Researcher: The target is a TnsA endonuclease N-terminal domain-containing protein from Microbacterium sp. SCN 69-37: MARAVSIRAEVEWVIGGKHDRRDVLDAADVPFESVDVVRTPSSWKYKRNYEGYYWAATTGSHVWFESLYERAALMRLDRDRRVVGLAAQPMWIHWSGGLGKHAPDFFVRYRGGGAAIVDVKPVR

The starting binder is a nanobody, numbered sequentially along its chain: QVQLVESGGGLVQAGGSLRLSCAASGFPSDINPMAWYRQAPGKEREWVAAINTISGRTKYADSVKGRFTISRDNAKNTVYLQMNSLKPEDTAVYYCYVLSLSEYWGQGTQVTVSA

Predicted structure:
């Protein structure tokens, strides 16, 4: 059986406790800026000095961060006039072919409907 | 603006080696996963290899297992395809590919393997 298969990804998210999952290319209409945080507490490394809630003027709400690098990224995004939506850990992305899964640090919605996922890395 | 730029293609004799590079720029986030596809004249584009750039996990098409190695340099935001023991049937245009919220393709780099 040939495995000339495209790399595929499915996104999994939660709204109001309801879990949903779709091929990423079929999920353009999902309001990822408004979803629940998907990461479970058991995978959570909790350090009081480096995590917390950032109050975002953009959303009029608090957004979770887990490092000072993430807080700095939130501050930059909150000042960006093009950004109209922000959410922490908005989905699981499941890649085909045994490539694993990942929860992005943030989802960003731009004015005009564009979107991006953001993974914050330490500067090095 | 988002760009994927392949390099390293060329002409090589059968049994030889080439190393392809894909440099990514302008992406709003880190790229994950990255993959290589290829398209020979008159044929459908086919998947060759992929890497999860966070975990380092890799996968290969059966036709290239043991001969090709995909790797990354996250500091340079670059992915490589080391191609060893090349065969004439490996002749193709090789494309870098990223699947994020959308699909992104590079312009391609020609690899020609002479008998």
């Amino acid at each position: 059986m040939a495995r000339a298969v495209s790399i595929r990804a499915e996104v999994e998210w939660v709204i109001g406790g309801k879990h949903d999952r779709r091929d990423v290319l079929d999920a353009a209409d999902v309001p990822f800026e408004s979803v629940d945080v998907v990461r479970t507490p058991s995978s959570w490394k909790y350090k009081r000095n480096y995590e917390g809630y950032y109050w975002a003027a953009t959303t009029g709400s608090h957004v979770w961060f887990e490092s000072l690098y993430e807080r700095a990224a939130l501050m930059r995004l909150d000042r960006d006039r093009r950004v109209v939506g922000l959410a922490a850990q908005p989905m699981w992305i499941h890649w085909s072919g045994g490539l694993g899964k990942h929860a992005p640090d943030f989802f960003v919605r731009y004015r005009g409907g564009g979107a991006a996922i953001v993974d914050v890395k330490p500067v090095r | 603006q988002v760009q994927l730029v392949e390099s390293g293609g060329g002409l090589v004799q059968a049994g030889g080696s080439l190393r392809l590079s894909c440099a990514a720029s302008g992406f709003p986030s880190d790229i994950n996963p990255m993959a290589w596809y290829r398209q020979a004249p008159g044929k459908e584009r086919e998947w060759v290899a992929a890497i999860n750039t966070i975990s380092g996990r890799t996968k290969y098409a059966d036709s290239v297992k043991g001969r090709f190695t995909i790797s990354r340099d996250n500091a340079k935001n670059t992915v490589y395809l080391q191609m060893n023991s090349l065969k004439p049937e490996d002749t193709a245009v090789y494309y870098c590919y990223v699947l994020s919220l959308s699909e992104y393709w590079g312009q391609g780099t020609q690899v020609t393997v002479s008998a």

How does it sit?

Modeller: All structures and binding effects here are model predictions, with no experiment behind them. CDR1 lies against target Trp95 and Ala116 to Val118, with a salt bridge from binder Asp30 to target Lys121. CDR2 meets the target's loop from Gly97 to His102. CDR3 touches target Val24, Leu25 and Ala115 to Ile117, while target Ile7 rests against both loop and framework residues.

Researcher: What is your verdict on p.Ser100Phe in CDR3?

Modeller: Very unfavourable; predicted binding drops sharply. Binder Ser100 only grazes target Val24 and Ile117, and the mutant has no reliable pose. There may be no room for a ring.

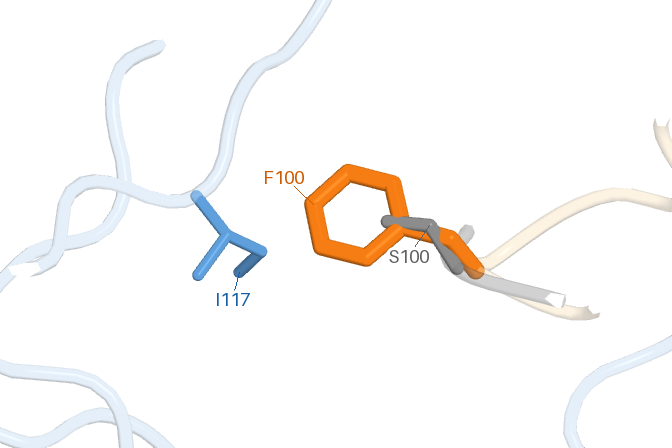
Binder p.Ser100Phe beside target Ile117, with the old side chain gray, the new one orange and target residues blue. Throughout, dashed lines are the polar contacts of just the one model drawn; a bond that most other predictions lack is treated as absent in the text.

Researcher: Is it correct that p.Ile54Ser with p.Leu101Trp outperforms the baseline?

Modeller: No, it is predicted to underperform badly. Binder Ile54 in CDR2 rests on target His102, and binder Leu101 in CDR3 on target Ala115 to Ile117. With one shrunk and the other enlarged, the placement becomes uncertain, and neither swap can be blamed alone.

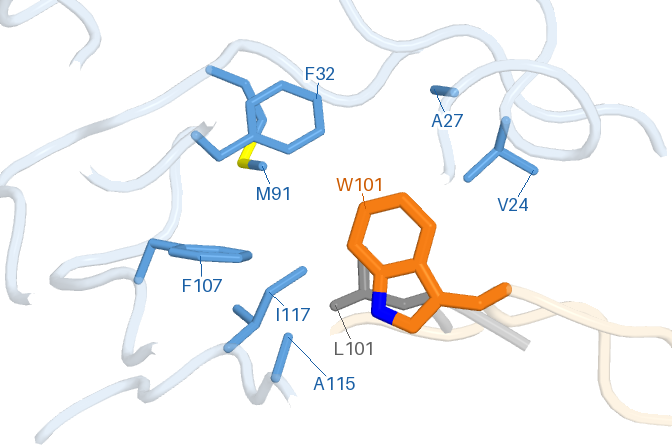
Binder p.Leu101Trp among target Val24, Phe107, Ala115 and Ile117.

Researcher: Would p.Ile54Phe be preferred over the baseline?

Modeller: No; predicted binding is about equal. The ring keeps the contact with target His102 and also reaches Asp119, to no evident benefit. The baseline keeps isoleucine.

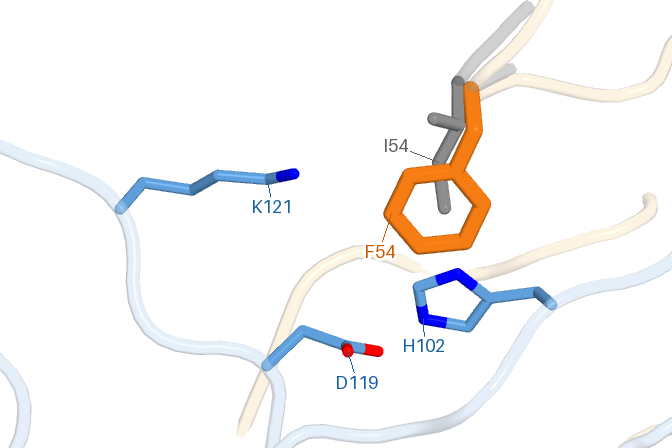
Binder p.Ile54Phe with target His102, Asp119 and Lys121.

Researcher: True or false: with p.Leu101Lys, the binder no longer binds as well.

Modeller: True; it is predicted to bind far less well. Leucine covers target Ala115 to Ile117, whereas the lysine mutant finds no dependable pose. That nonpolar strand probably cannot compensate for burying a charge.

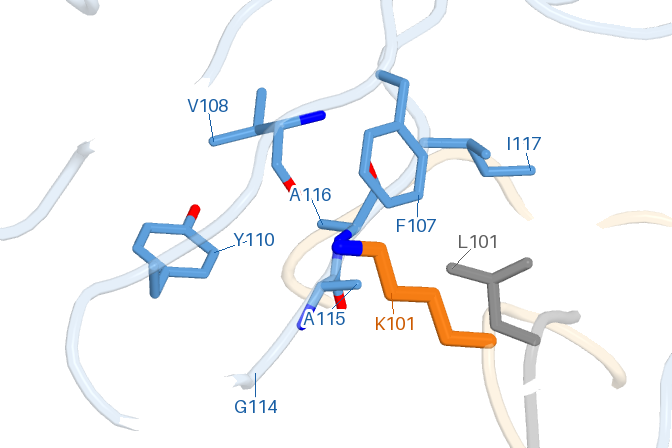
Binder p.Leu101Lys overlaid on the baseline pose, near target Phe107 and Ala115 to Ile117.

Researcher: How do you judge p.Tyr97Ile, at the base of CDR3?

Modeller: Strongly unfavourable in the prediction, with no trustworthy pose. Binder Tyr97 merely brushes target Ile7, so contacts explain little. It may support the binder's own loop.

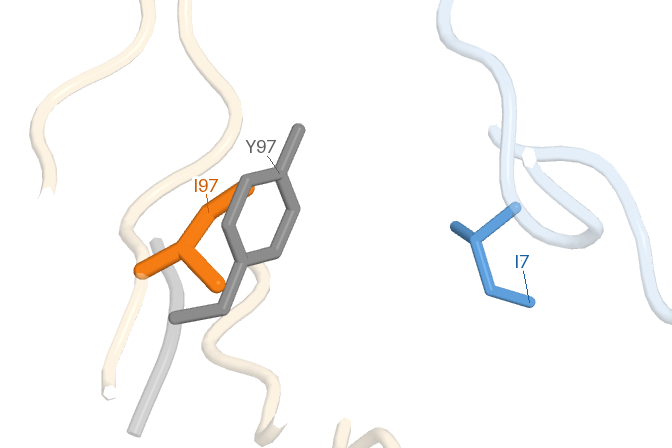
Binder p.Tyr97Ile beside target Ile7.

Researcher: Does p.Tyr97Trp outperform the baseline?

Modeller: It is predicted to underperform, though less severely than isoleucine. The placement near target Ile7 is again uncertain. An aromatic ring perhaps preserves part of tyrosine's role, with its exact shape still mattering.

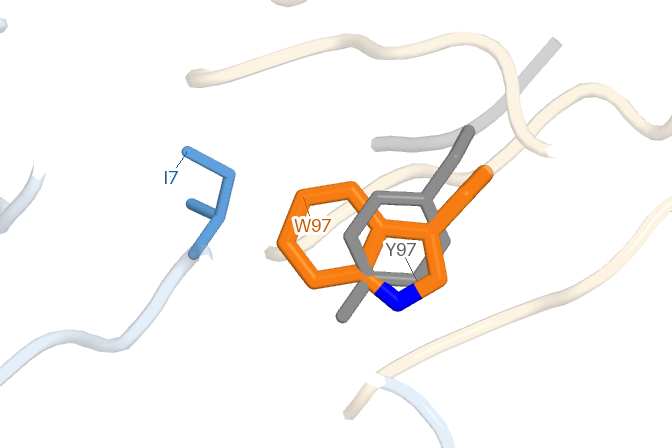
Binder p.Tyr97Trp beside target Ile7.

Researcher: Would you prefer p.Ser100Gly?

Modeller: No, the baseline is expected to bind better. Serine's light touch on target Val24 and Ile117 gives way to an unsettled pose. Since phenylalanine also loses, this spot may need a small residue without glycine's flexibility.

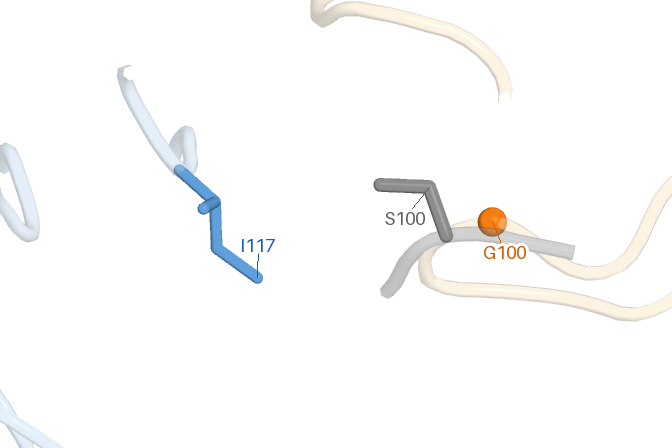
Binder p.Ser100Gly near target Ile117.

Researcher: True or false: p.Ser29Lys with p.Ser55Thr weakens binding.

Modeller: True, as modelled. In CDR1, binder Ser29 hydrogen-bonds to the backbone of target Ile117. Lysine still touches target Val118 but bonds to the Asp119 backbone instead. Binder position 55, in CDR2, skims target Leu99 either way. The displaced bond is a plausible cause, but the swaps are not separated.

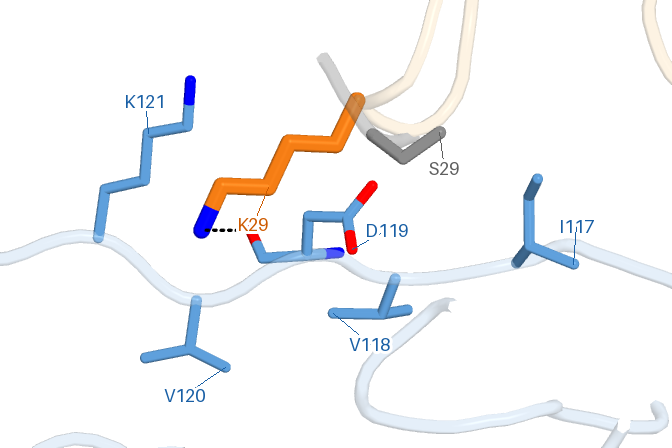
Binder p.Ser29Lys along target Ile117 to Lys121.

Researcher: What verdict does p.Arg57Met with p.Thr58His get, in CDR2?

Modeller: Neutral; predicted binding is flat. Binder Arg57 bonds to the backbone of target Gly98 and leans on target Leu99, while methionine simply rests on Gly98. Binder Thr58 has no lasting contact, and histidine only grazes target Leu99. The arginine's bond seems dispensable in this pairing, but the baseline stays.

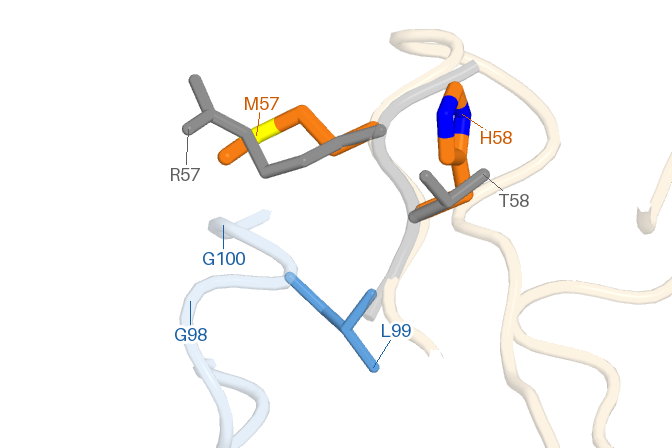
Binder p.Arg57Met and p.Thr58His beside target Gly98, Leu99 and Gly100.

Researcher: Is it correct that p.Leu101Asp beats the baseline?

Modeller: Incorrect; predicted binding is much weaker. Leucine's fit against target Ala115 to Ile117 is replaced by no credible pose. Both charges lose here, as does the mutant containing tryptophan, suggesting a need for a medium-sized hydrophobic residue.

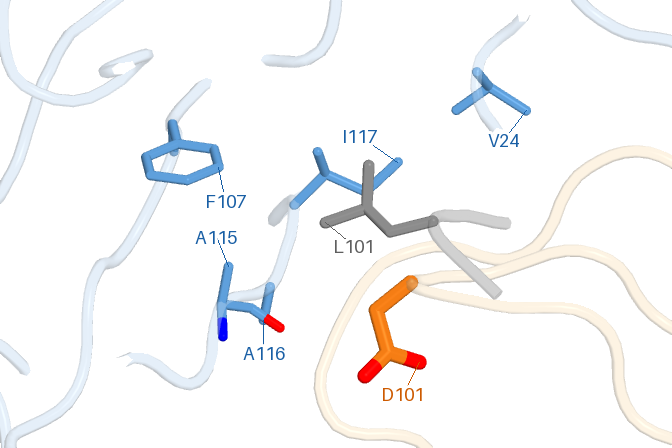
Binder p.Leu101Asp overlaid on the baseline pose, near target Val24, Phe107 and Ala115 to Ile117.

Researcher: Would p.Leu99Phe in CDR3 be preferred?

Modeller: No, the baseline is predicted to bind far better. Binder Leu99 nestles among target Ile7, Arg8, Ala9, Val24 and Leu25. The mutant cannot be placed reliably, perhaps because a flat ring fits that hollow poorly.

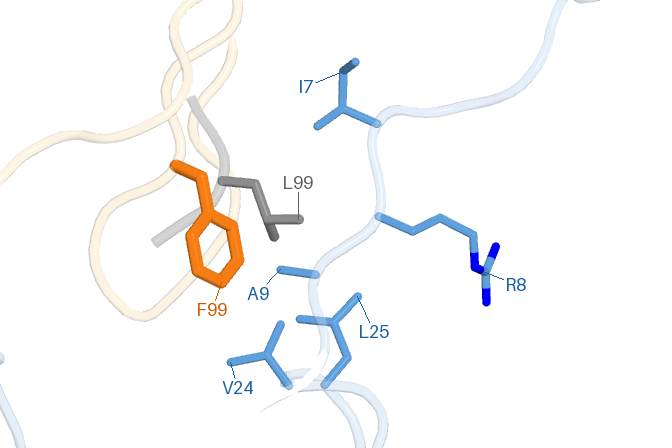
Binder p.Leu99Phe overlaid on the baseline pose, among target Ile7, Arg8, Ala9, Val24 and Leu25.

Researcher: True or false: p.Pro33Arg in CDR1 leaves the binder binding less well.

Modeller: True, by a wide predicted margin. Binder Pro33 sits against target Trp95, and the arginine mutant has no convincing pose. A long, charged side chain probably suits these nonpolar surroundings poorly.

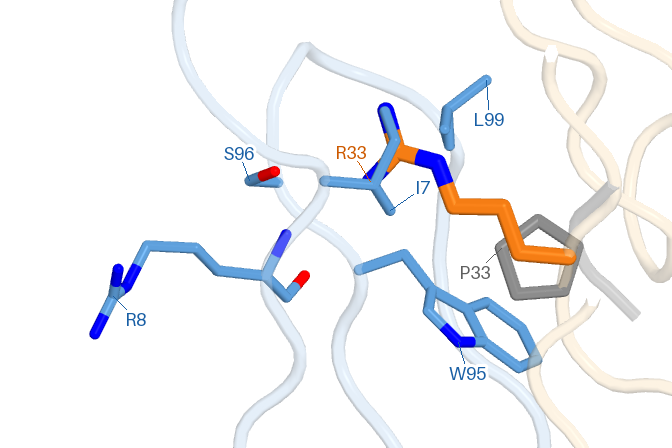
Binder p.Pro33Arg overlaid on the baseline pose, near target Ile7, Arg8 and Trp95.

Researcher: And your verdict on p.Pro33Leu?

Modeller: Favourable; predicted binding goes up. Leucine keeps proline's contact with target Trp95 and extends to Ile7, although binder Leu99 lets go of that isoleucine. Bridging these hydrophobic residues without a charge likely explains the gain. This mutant becomes the baseline.

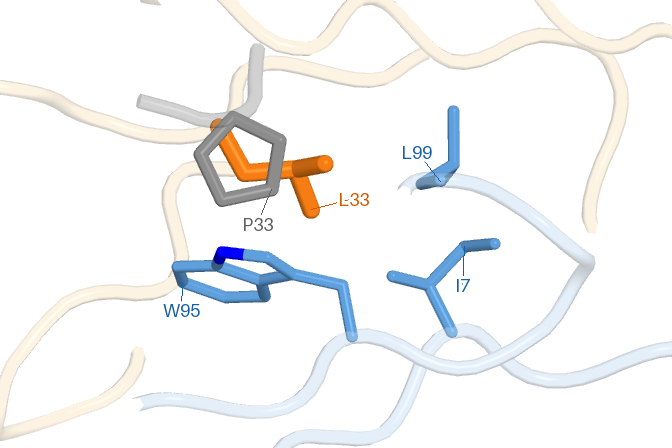
Binder p.Pro33Leu with target Ile7, Trp95 and Leu99.

Researcher: Does p.Ser55Asn with p.Leu99Phe outperform this baseline?

Modeller: No, it falls far short in the prediction. Binder position 55 still just skims target Leu99. On the binder's CDR3, phenylalanine keeps target Ala9, Val24 and Trp95 but trades Arg8 for Ile93. The contacts hardly explain such a drop, though the earlier result casts suspicion on the ring.

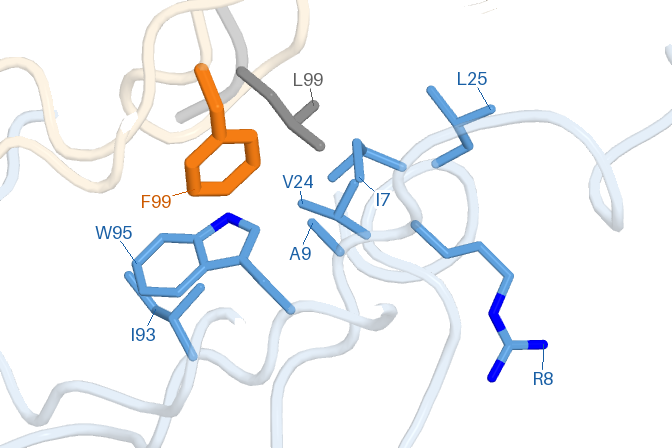
Binder p.Leu99Phe among target Ala9, Val24, Ile93 and Trp95.

Researcher: Would p.Pro28Thr with p.Lys59Ser be preferred?

Modeller: Yes, it is predicted to bind better, and both swaps are kept. Binder position 28, in CDR1, brushes target Ala115 and Ala116 before and after. In CDR2, Lys59 rests on target Gly97 and Leu99; serine keeps the latter and hydrogen-bonds to the Gly97 backbone. Binder Ser29 also shifts its packing from target Ile117 to Ala116. The new bond may help, but neither swap is tested alone.

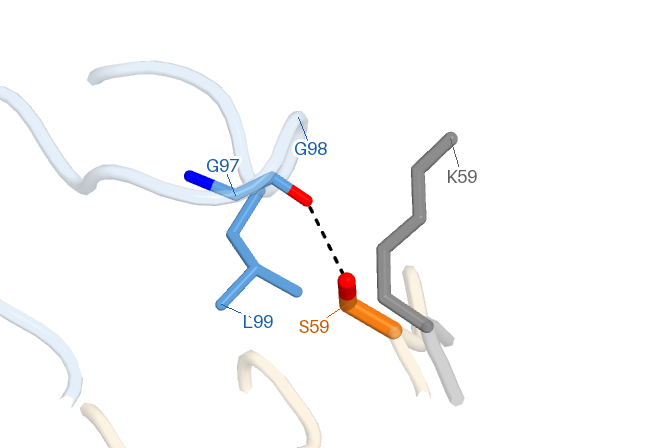
Binder p.Lys59Ser beside target Gly97, Gly98 and Leu99.

Researcher: True or false: with p.Asn32Leu in CDR1, binding falls below the baseline.

Modeller: False; predicted binding improves, making this the new baseline. Asparagine touches target Trp95, while leucine covers both Ile93 and Trp95 and hydrogen-bonds to the tryptophan through its own backbone. Binder Asp30 gains contact with target Ile117 and binder Ile54 with Trp95, though binder Asn52 stops packing against target Leu99. A nonpolar side chain seems to match this patch better than an amide.

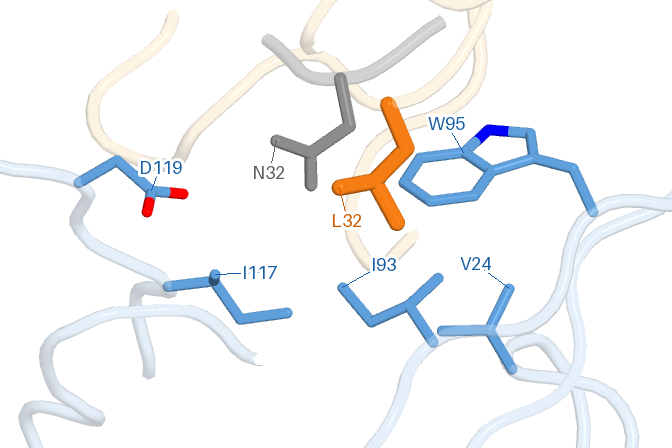
Binder p.Asn32Leu with target Val24, Ile93, Trp95 and Ile117.

Researcher: How do you rate p.Leu99Phe on this baseline?

Modeller: Very unfavourable; predicted binding falls steeply. The ring keeps target Val24 but exchanges Leu25 for Trp95. Despite some new contacts elsewhere, binder Leu32 loses target Ile93 and its bond to Trp95, so the extra bulk may be crowding CDR1.

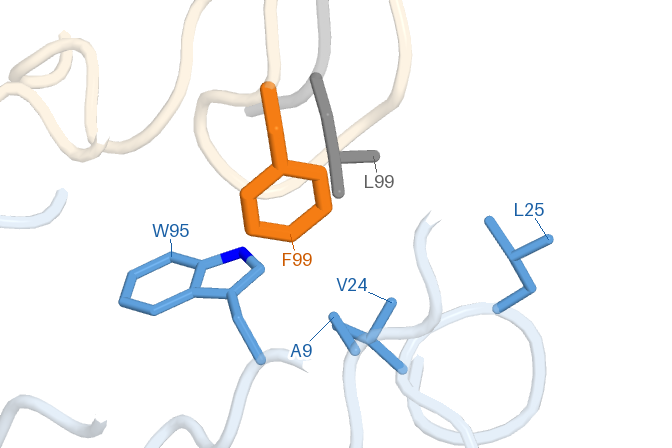
Binder p.Leu99Phe among target Ala9, Val24, Leu25 and Trp95.

Researcher: Is it correct that p.Asp30Tyr in CDR1 outperforms the baseline?

Modeller: Incorrect; it is predicted to underperform. Binder Asp30 now lies along target Ile117 to Asp119, bonding to the backbone of both, despite the like charge of Asp119. Tyrosine removes that repulsion but moves toward target Phe107 and Ala115, pairing with the Ala115 backbone instead. Binder Ser29 loses its bond to target Ile117, and binder Leu101 loses Ala115. The shifted alignment probably costs more than the new contacts repay.

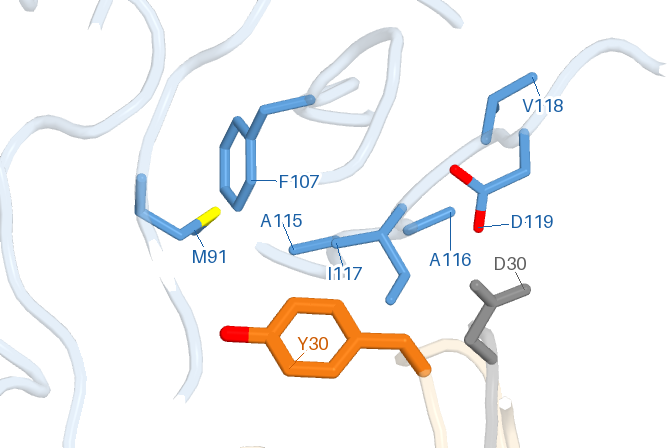
Binder p.Asp30Tyr with target Phe107 and Ala115 to Asp119.

Researcher: Which design comes out best?

Modeller: The one carrying p.Pro28Thr, p.Asn32Leu, p.Pro33Leu and p.Lys59Ser. It has a confidently modelled interface and is predicted to bind far better than the start: QVQLVESGGGLVQAGGSLRLSCAASGFTSDILLMAWYRQAPGKEREWVAAINTISGRTSYADSVKGRFTISRDNAKNTVYLQMNSLKPEDTAVYYCYVLSLSEYWGQGTQVTVSA

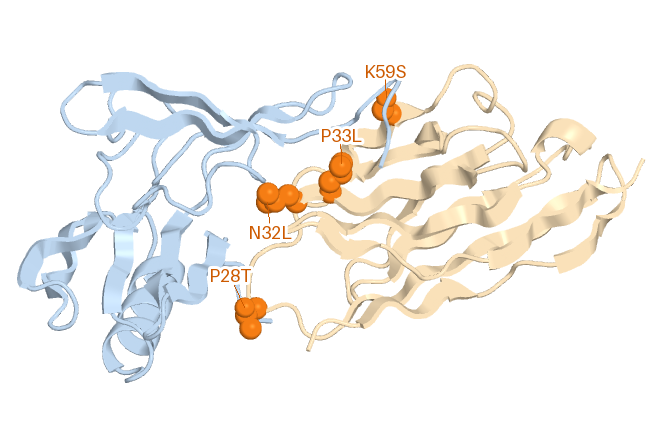
The final complex, with the target pale blue, the binder pale orange and side chains that differ from the start as orange spheres.

Researcher: What does this target want from a binder?

Modeller: The predictions favour leucine-sized hydrophobic side chains at its nonpolar patches. Binder Leu32 and Leu33 cover target Ile93, Trp95 and Ile7, binder Leu99 meets Val24 and Leu25, and binder Leu101 lies on Ala115 to Ile117. Framework Trp47 also rests on target Ile7.

Around these, they favour short polar residues that hydrogen-bond to the target's backbone: binder Ser29 and Asp30 along Ile117 to Asp119, and binder Ser59 at Gly97, though the evidence for both serines comes from paired swaps. Binder Tyr97 and Ser100 are best kept despite their faint contacts, while positions 54, 57 and 58 look more tolerant.

On the binder, the predictions argue against arginine at 33, either charge at 101, and rings at 30, 99 or 100. Touching more of the target does not by itself improve predicted binding, especially when a swap dislodges its neighbours.